The target is a bacterial bifunctional deaminase-reductase C-terminal domain-containing protein from Pseudomonas.

Target sequence: MIVKFSVFVATSLDGYVADAHGGIGWLLDLTRQVPEGEDCGYQEFLAGMDALVFGRRALEQALCFPEWPYGDKPVFVVCPEWASLPDGVPASVSLTNRSPRELARLLEKQGFGHAFLDDESLIRGCLRQGLIDTITLTTVPMLLGNGVSLFGRSGVAASLQLEASQSYPFGFVQNRYRVLT

Starting nanobody, numbered sequentially along the chain: DVQLVESGGGLVQPGGSLRLSCAYSGSVTRFGLMDWYRQAPGKERELVAGIFRDVGIGADSTNYADSVKGRFTISRDSAKNTVYLQMNSLKPEDTAVYYCNAADVLYFGKKSYWGQGTQVTVSS

In silico complex, binder last:
Amino acid sequence: MIVKFSVFVATSLDGYVADAHGGIGWLLDLTRQVPEGEDCGYQEFLAGMDALVFGRRALEQALCFPEWPYGDKPVFVVCPEWASLPDGVPASVSLTNRSPRELARLLEKQGFGHAFLDDESLIRGCLRQGLIDTITLTTVPMLLGNGVSLFGRSGVAASLQLEASQSYPFGFVQNRYRVLT
Amino acid sequence: DVQLVESGGGLVQPGGSLRLSCAYSGSVTRFGLMDWYRQAPGKERELVAGIFRDVGIGADSTNYADSVKGRFTISRDSAKNTVYLQMNSLKPEDTAVYYCNAADVLYFGKKSYWGQGTQVTVSS
Repeated sequence: MIVKFSVFVATSLDGYVADAHGGIGWLLDLTRQVPEGEDCGYQEFLAGMDALVFGRRALEQALCFPEWPYGDKPVFVVCPEWASLPDGVPASVSLTNRSPRELARLLEKQGFGHAFLDDESLIRGCLRQGLIDTITLTTVPMLLGNGVSLFGRSGVAASLQLEASQSYPFGFVQNRYRVLT
Repeated sequence: DVQLVESGGGLVQPGGSLRLSCAYSGSVTRFGLMDWYRQAPGKERELVAGIFRDVGIGADSTNYADSVKGRFTISRDSAKNTVYLQMNSLKPEDTAVYYCNAADVLYFGKKSYWGQGTQVTVSS
């Protein structure tokens, strides 16, 4: 069975993952309103993933934690501009230049069924190739007006089936969609 | 575990200045979210200022409560594992216990650590 990619992401109401400078300060400000102990289902989502597929930003953020937050889960970093991984990464992290489809086949041969995909360019590329199974989207109560669009001008139309929806008292709305092929 | 120790509080006249320090030890995210909060008598704890390493822009980002903008400055010295709050043009309304907070934020999941607080009193 081919590997299923899943997306777990937050955007502004108008669909941005970062401001025009690439920053996430607006999002971190809003997360201060999230009660301790509440993670909007992130740990449960992560527990269901066999592998992680990151871009550069996701890896660099993970390296800011004093303890690696992903345990022994395999992490594949897609960063064509790097010749090697930075210092301090665990042995479970590897650098790859494989295409999304090649990476899906590799993960399948290794016995993985579900992979968390965390990079906007990778998400758009995988969506274009029909490789995304689910999207969990948390919309936060912010209009940015401009910035880095999650889906943007991907050139791909896809139908979605809503599987779950909930709102939070701190103003977040989370929807999980299955991507129909 | 993580330990945070605030210092630099004291008694100061209106218009005066103080610099608070928050020394941290343990497994604190070196470039994570570091905040100053304050709590005045009979009031709820409120955010004063925050600093974090924004990987997306390759720089620290800061934010301030409206009541302190232009008067307070948050900064970090990573070599000393210390965050500072420079407080200028102090007003009696700034009288409070000031707390340092460190938070490891993985998406929305937050694990935070608090110091014991340092008293700031602004009085004639």

All structures and binding effects here are computed estimates, which only experiments could confirm.

## Positions 52 and 104

What does F52->I/D104->H do? In CDR2, F52 rests on target I24, G25 and L28; in CDR3, D104 touches target P66.

Predicted binding is improved, and this becomes the best design so far. I52 lies against target L28, D29 and R32, while H104 adds target F65. A neutral ring may suit that nonpolar patch better than a carboxylate, though either replacement could be responsible.

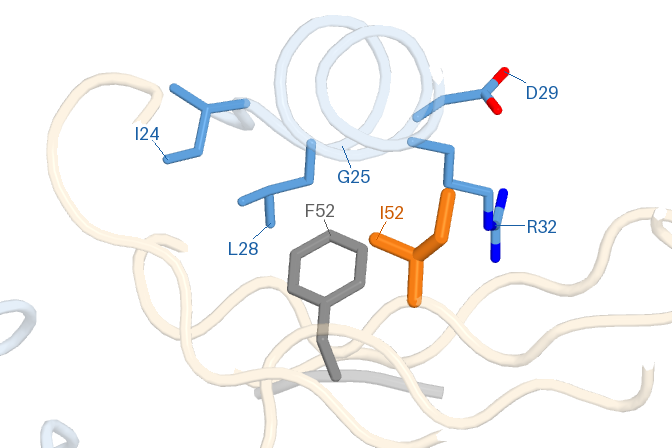
F52->I beside target L28, D29 and R32, with the old side chain gray, the new one orange and target residues blue. Throughout, dashed lines are the polar contacts of just the one model drawn; only those that persist from model to model count as bonds in the text.

## Positions 58 and 110

How about G58->Y/K110->P? G58 in CDR2 has no lasting contact, while K110 in CDR3 hydrogen-bonds to the backbone of target T31, R32 and V34.

The mutant ranks lower. Y58 gains a hydrogen bond to target E60, but P110 only leans on target V34. Proline cannot donate hydrogen bonds, which probably contributes.

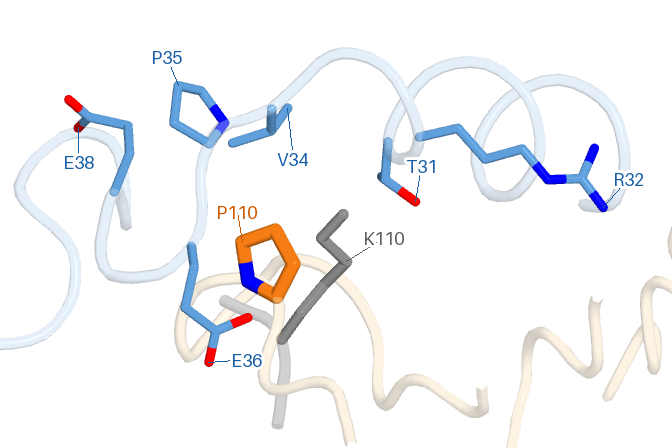
K110->P near target T31, R32 and V34.

## Positions 57 and 112

Does I57->T/S112->K help? I57 in CDR2 covers target G22 and G23, and S112 in CDR3 hydrogen-bonds to target E36.

The pair is predicted to destabilize the complex. T57 shifts to target H21, and K112 forms no salt bridge, hardly reaching target E36. Losing nonpolar cover over the glycines may be part of the cost.

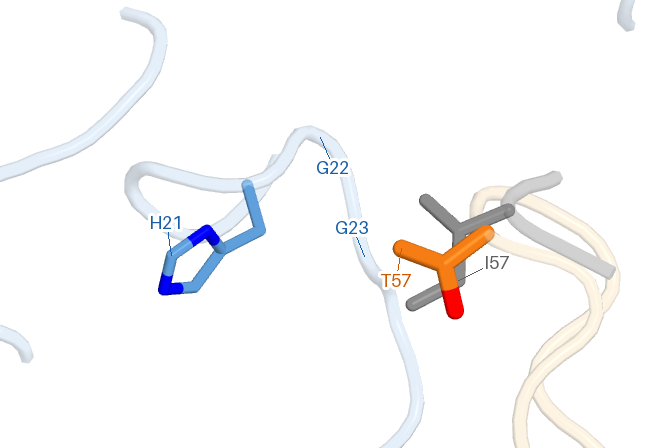
I57->T by target H21, G22 and G23.

## Positions 30 and 109

What follows from R30->V/G109->A? R30 in CDR1 hydrogen-bonds to the backbone of target F65 and P66; G109 in CDR3 grazes target E38 and D39.

Predicted binding is essentially unchanged. V30 just brushes target C64, and A109 remains peripheral. The arginine's bonds seem to be worth little, perhaps because water can replace them.

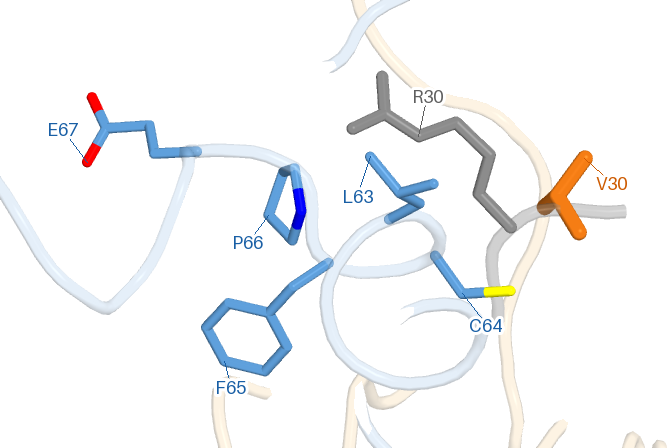
R30->V near target C64, F65 and P66.

## Positions 29 and 32

Can T29->S/G32->N matter, when neither CDR1 residue has a steady hold on the target?

Predicted affinity is higher, making this the best design so far. S29 stays clear, but N32 meets target L28 and hydrogen-bonds to target Q61, which the binder's V105 backbone now bonds to as well. Filling the space beside the former glycine plausibly helps, although neither replacement is tried alone.

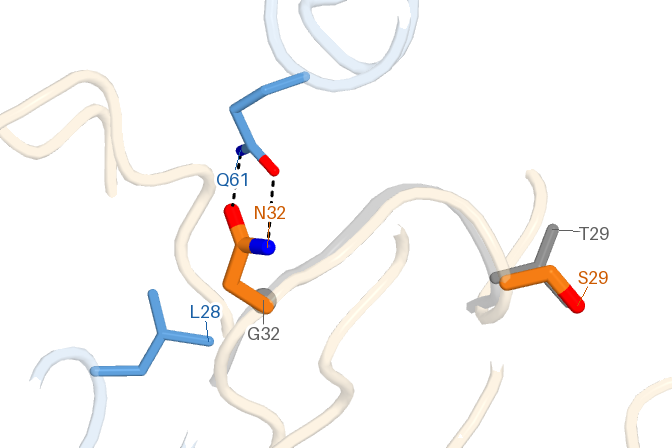
G32->N and T29->S, with target L28 and Q61.

## Positions 30 and 104

What about R30->K/H104->E? R30 now bonds to the backbone of target L63 and F65. H104 bonds to the backbone of target C64 and sits against target F65 and P66.

Predicted binding is reduced. Both new side chains touch only target P66, and the binder's N32 and V105 lose their bonds to target Q61. Since R30 could be replaced earlier, the acid at 104 is the likelier culprit.

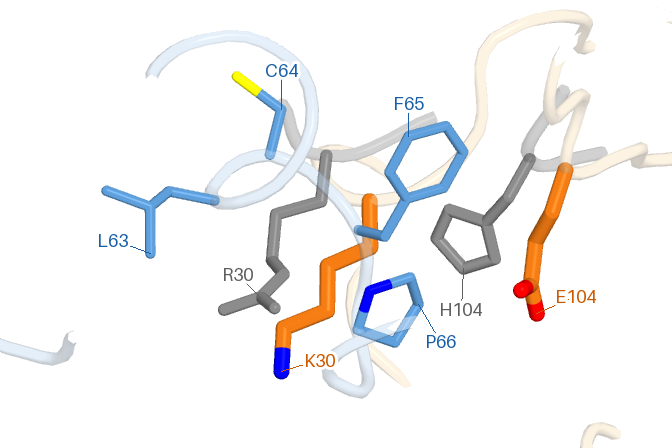
R30->K and H104->E beside target C64, F65 and P66.

## Positions 33 and 54

Is there room for L33->Y/D54->E? L33 in CDR1 lies on target L28 and R32. D54 in CDR2 bonds to the backbone of target I24 and forms a salt bridge with target R57.

This mutant ranks lower. Y33 adds hydrogen bonds to target L28, T31 and R32, and E54 adds one to target G25, but the salt bridge disappears. Binder V105 and K110 also stop packing against target T31, suggesting that the bulk disturbs its neighbors.

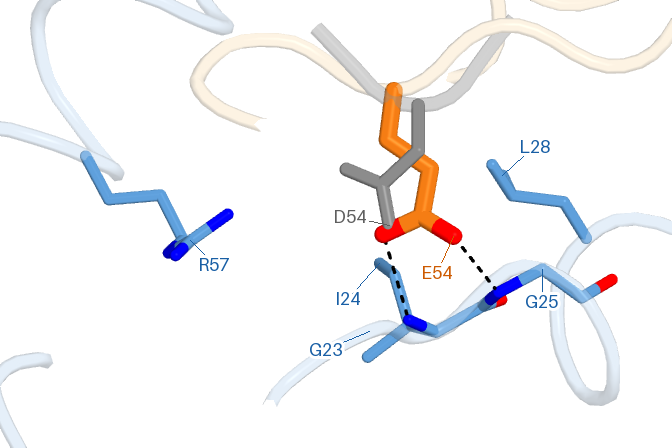
D54->E among target I24, G25 and R57.

## Positions 30 and 107

What happens with R30->I/Y107->K? R30 holds the backbone around target C64. Y107 in CDR3 nestles among target F8, Y42 and F116 and hydrogen-bonds to target D118.

The replacements are predicted to be harmless, with no clear gain. I30 rests on target C64. K107 keeps target F8 and Y42 and forms a salt bridge with target D118, so its long chain and charged tip apparently substitute for the ring and hydroxyl.

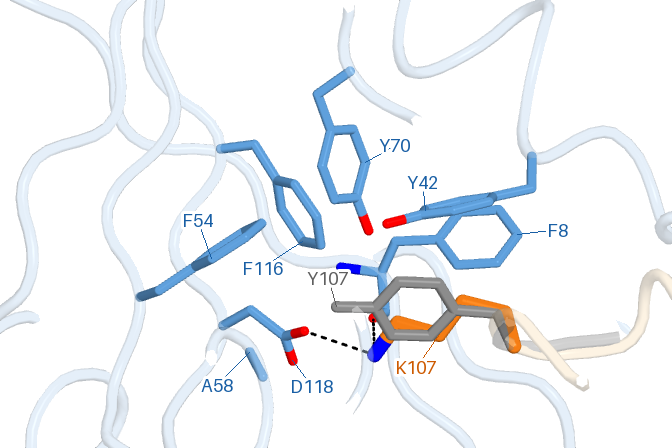
Y107->K among target F8, Y42, F116 and D118.

## Positions 52 and 111

How does I52->E/K111->A fare? I52 touches target L28, D29 and R32, while K111 in CDR3 only skims target F65.

Predicted affinity stays about level. A111 makes no lasting contact. E52 keeps the same neighbors and pairs with target R32, a gain that may be offset by repulsion from target D29 and by binder N63 losing its bond to that arginine.

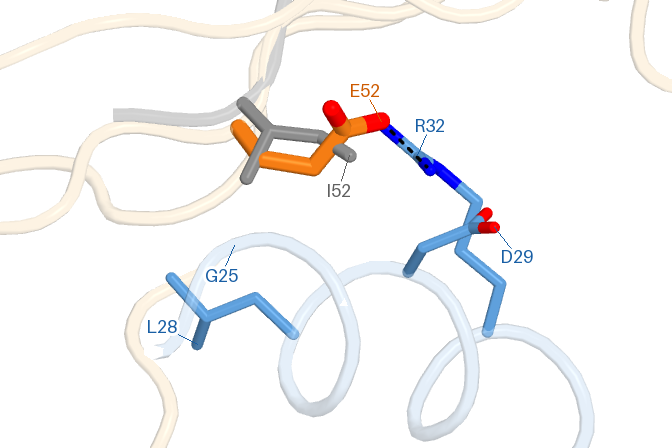
I52->E near target L28, D29 and R32.

## Positions 32 and 53

What comes of N32->S/R53->H? N32 engages target L28 and Q61; R53 in CDR2 scarcely meets target L28.

The mutant ranks about the same. Both new residues merely graze target L28, and position 32 loses its bond to target Q61. That bond therefore seems dispensable, and the contacts leave the earlier CDR1 gain partly unexplained.

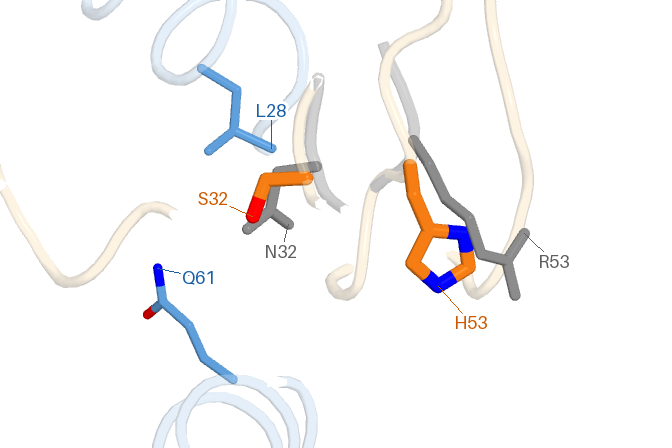
N32->S and R53->H, with target L28 and Q61.

## Positions 35 and 106

What is the effect of D35->E/L106->S? D35 in CDR1 forms a salt bridge with target R32, and L106 in CDR3 fits among target Y42, F65, P69 and Y70.

Predicted affinity is far lower. E35 preserves the bridge, whereas S106 hardly touches the target. A small polar side chain leaves this aromatic pocket unfilled, the most likely cause.

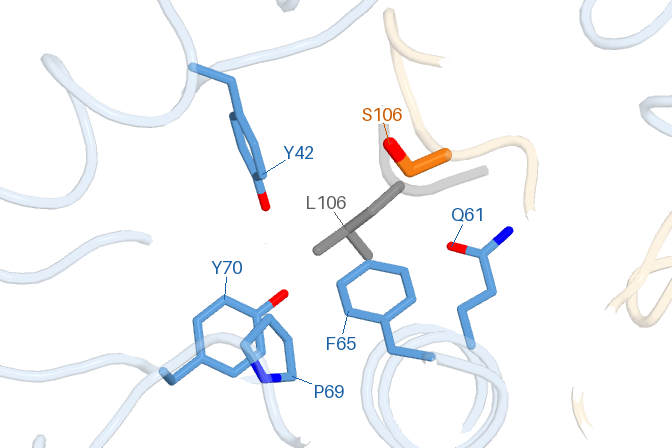
L106->S by target Y42, F65, P69 and Y70.

## Positions 35 and 106 again

And D35->K/L106->F, altering the same salt bridge and the same leucine in its pocket?

These are predicted to destabilize the complex greatly. K35 loses the bridge and puts a positive charge near target R32. F106 keeps target Y42 and F65 but loses P69 and Y70, so a flat ring may fit less well than leucine. Either replacement could dominate.

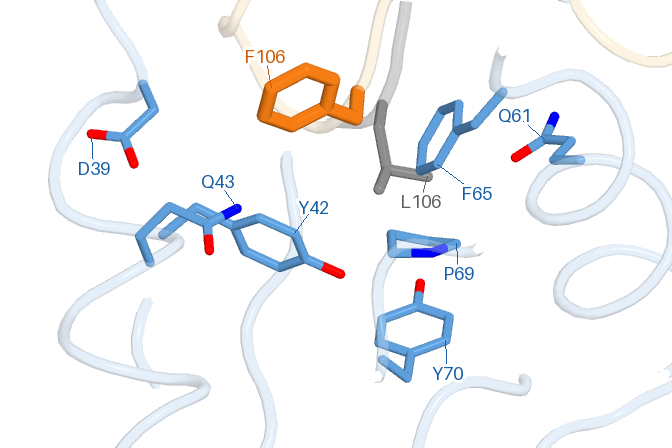
L106->F near target Y42, F65, P69 and Y70.

## Positions 30 and 51

Does R30->E/I51->W make a difference? R30 bonds to the backbone of target L63 and F65, and I51 in CDR2 is only marginally near target R32.

Predicted binding is about unchanged. E30 brushes target C64, and W51 stays as marginal as before. Neither position appears to contribute much, even with charge reversed or bulk added.

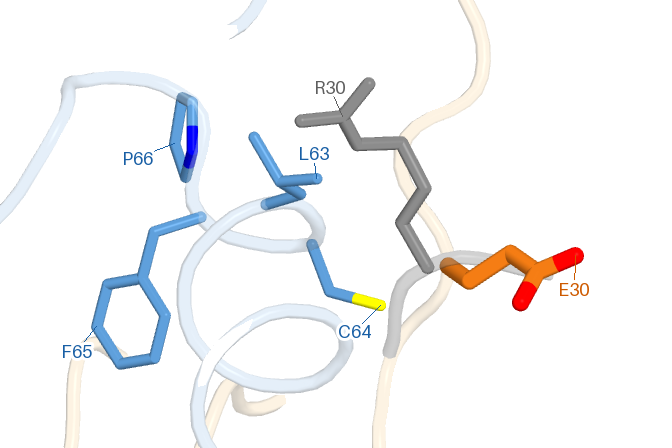
R30->E beside target L63, C64 and F65.

## Positions 105 and 107

Where does V105->F/Y107->D lead? V105 in CDR3 touches target L28 and T31, and its backbone bonds to target Q61. Y107 reaches past aromatic residues to target D118.

The pair is predicted to be harmful. F105 retains only target T31, and D107 only target Y42. Unlike lysine, aspartate is short and would repel target D118, though the larger residue at 105 may share the blame.

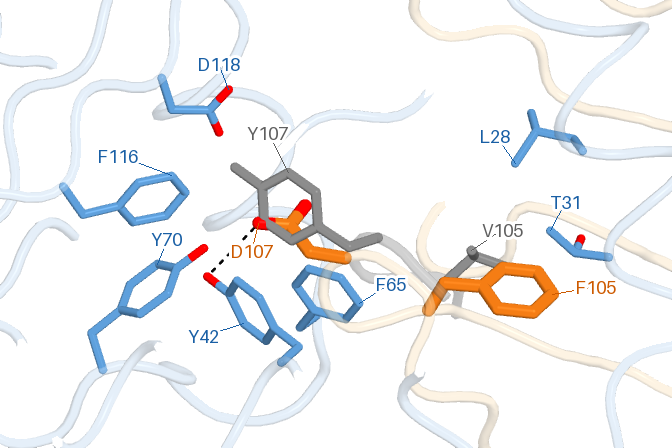
Y107->D and V105->F, with target L28, T31, Y42 and D118.

## Positions 30 and 112

What would R30->N/S112->N change? R30 bonds to the target backbone around C64, and S112 to target E36.

Predicted affinity holds roughly steady. Both asparagines lose those bonds and make only glancing contact. The bond to target E36 thus looks optional, so its loss alone probably does not explain the result of I57->T/S112->K.

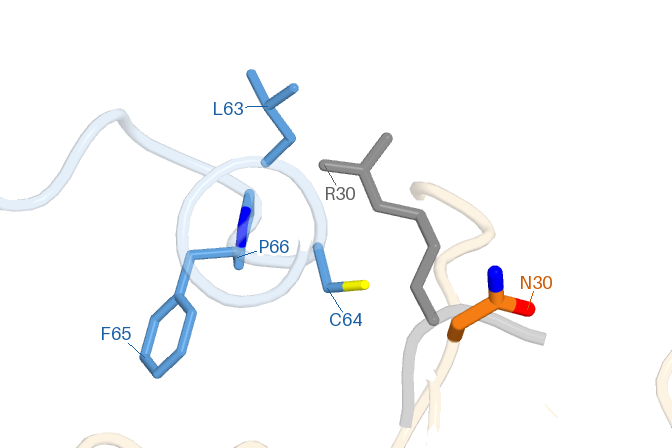
R30->N near target L63, C64 and F65.

## Positions 52 and 106

What of I52->F/L106->D? I52 lies against target L28, D29 and R32, and L106 occupies the pocket by target Y42 and Y70.

The mutant ranks far lower, and the binder shifts on the target. F52 returns to its original contacts, while D106 keeps only target F65. Placing a charge in a nonpolar pocket is probably the main cost, though restoring F52 may add to it.

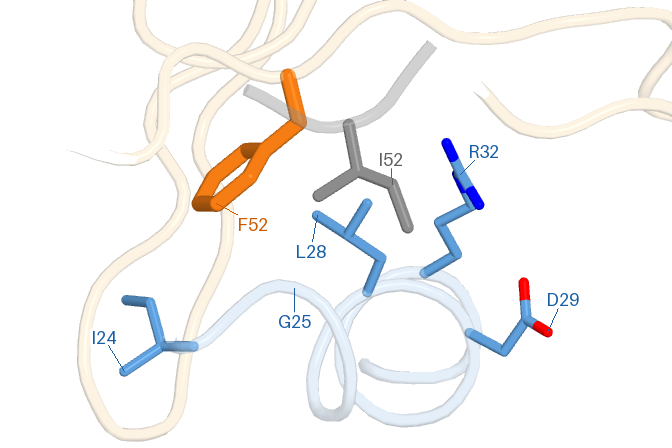
I52->F among target I24, G25, L28, D29 and R32.

## What this target wants

The best design overall carries T29->S/G32->N/F52->I/D104->H. It ranks far higher than the start, with a confidently predicted interface.

Final sequence: DVQLVESGGGLVQPGGSLRLSCAYSGSVSRFNLMDWYRQAPGKERELVAGIIRDVGIGADSTNYADSVKGRFTISRDSAKNTVYLQMNSLKPEDTAVYYCNAAHVLYFGKKSYWGQGTQVTVSS

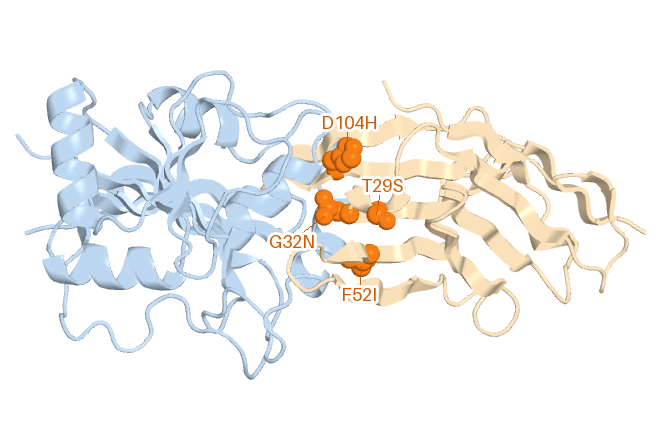
The final complex, with the target pale blue, the binder pale orange and the changed side chains as orange spheres.

The predictions favor a hydrophobic CDR3 core. Keep leucine at 106 for target Y42, F65, P69 and Y70: every mutant replacing it ranks far lower, though each carries a second replacement. Position 107 suits a long side chain that can bond to target D118, such as tyrosine or lysine. F108 contacts target F8, A10 and F172, among others, but is never varied.

Around that core, the favored design has histidine at 104, valine at 105 and lysine at 110 for the target backbone. It sets L33 and I52 against target L28 and R32, D35 against target R32, D54 against target R57 and I57 against target G23. Position 32 accepts asparagine or serine, and 52 tolerates glutamate.

Binder positions 30, 51, 53, 109 and 111 look permissive. The predictions argue against acids at 104, 106 and 107, lysine at 35, proline at 110 and extra bulk at 33, 54 or 105, with the caution that each is seen only in a paired replacement.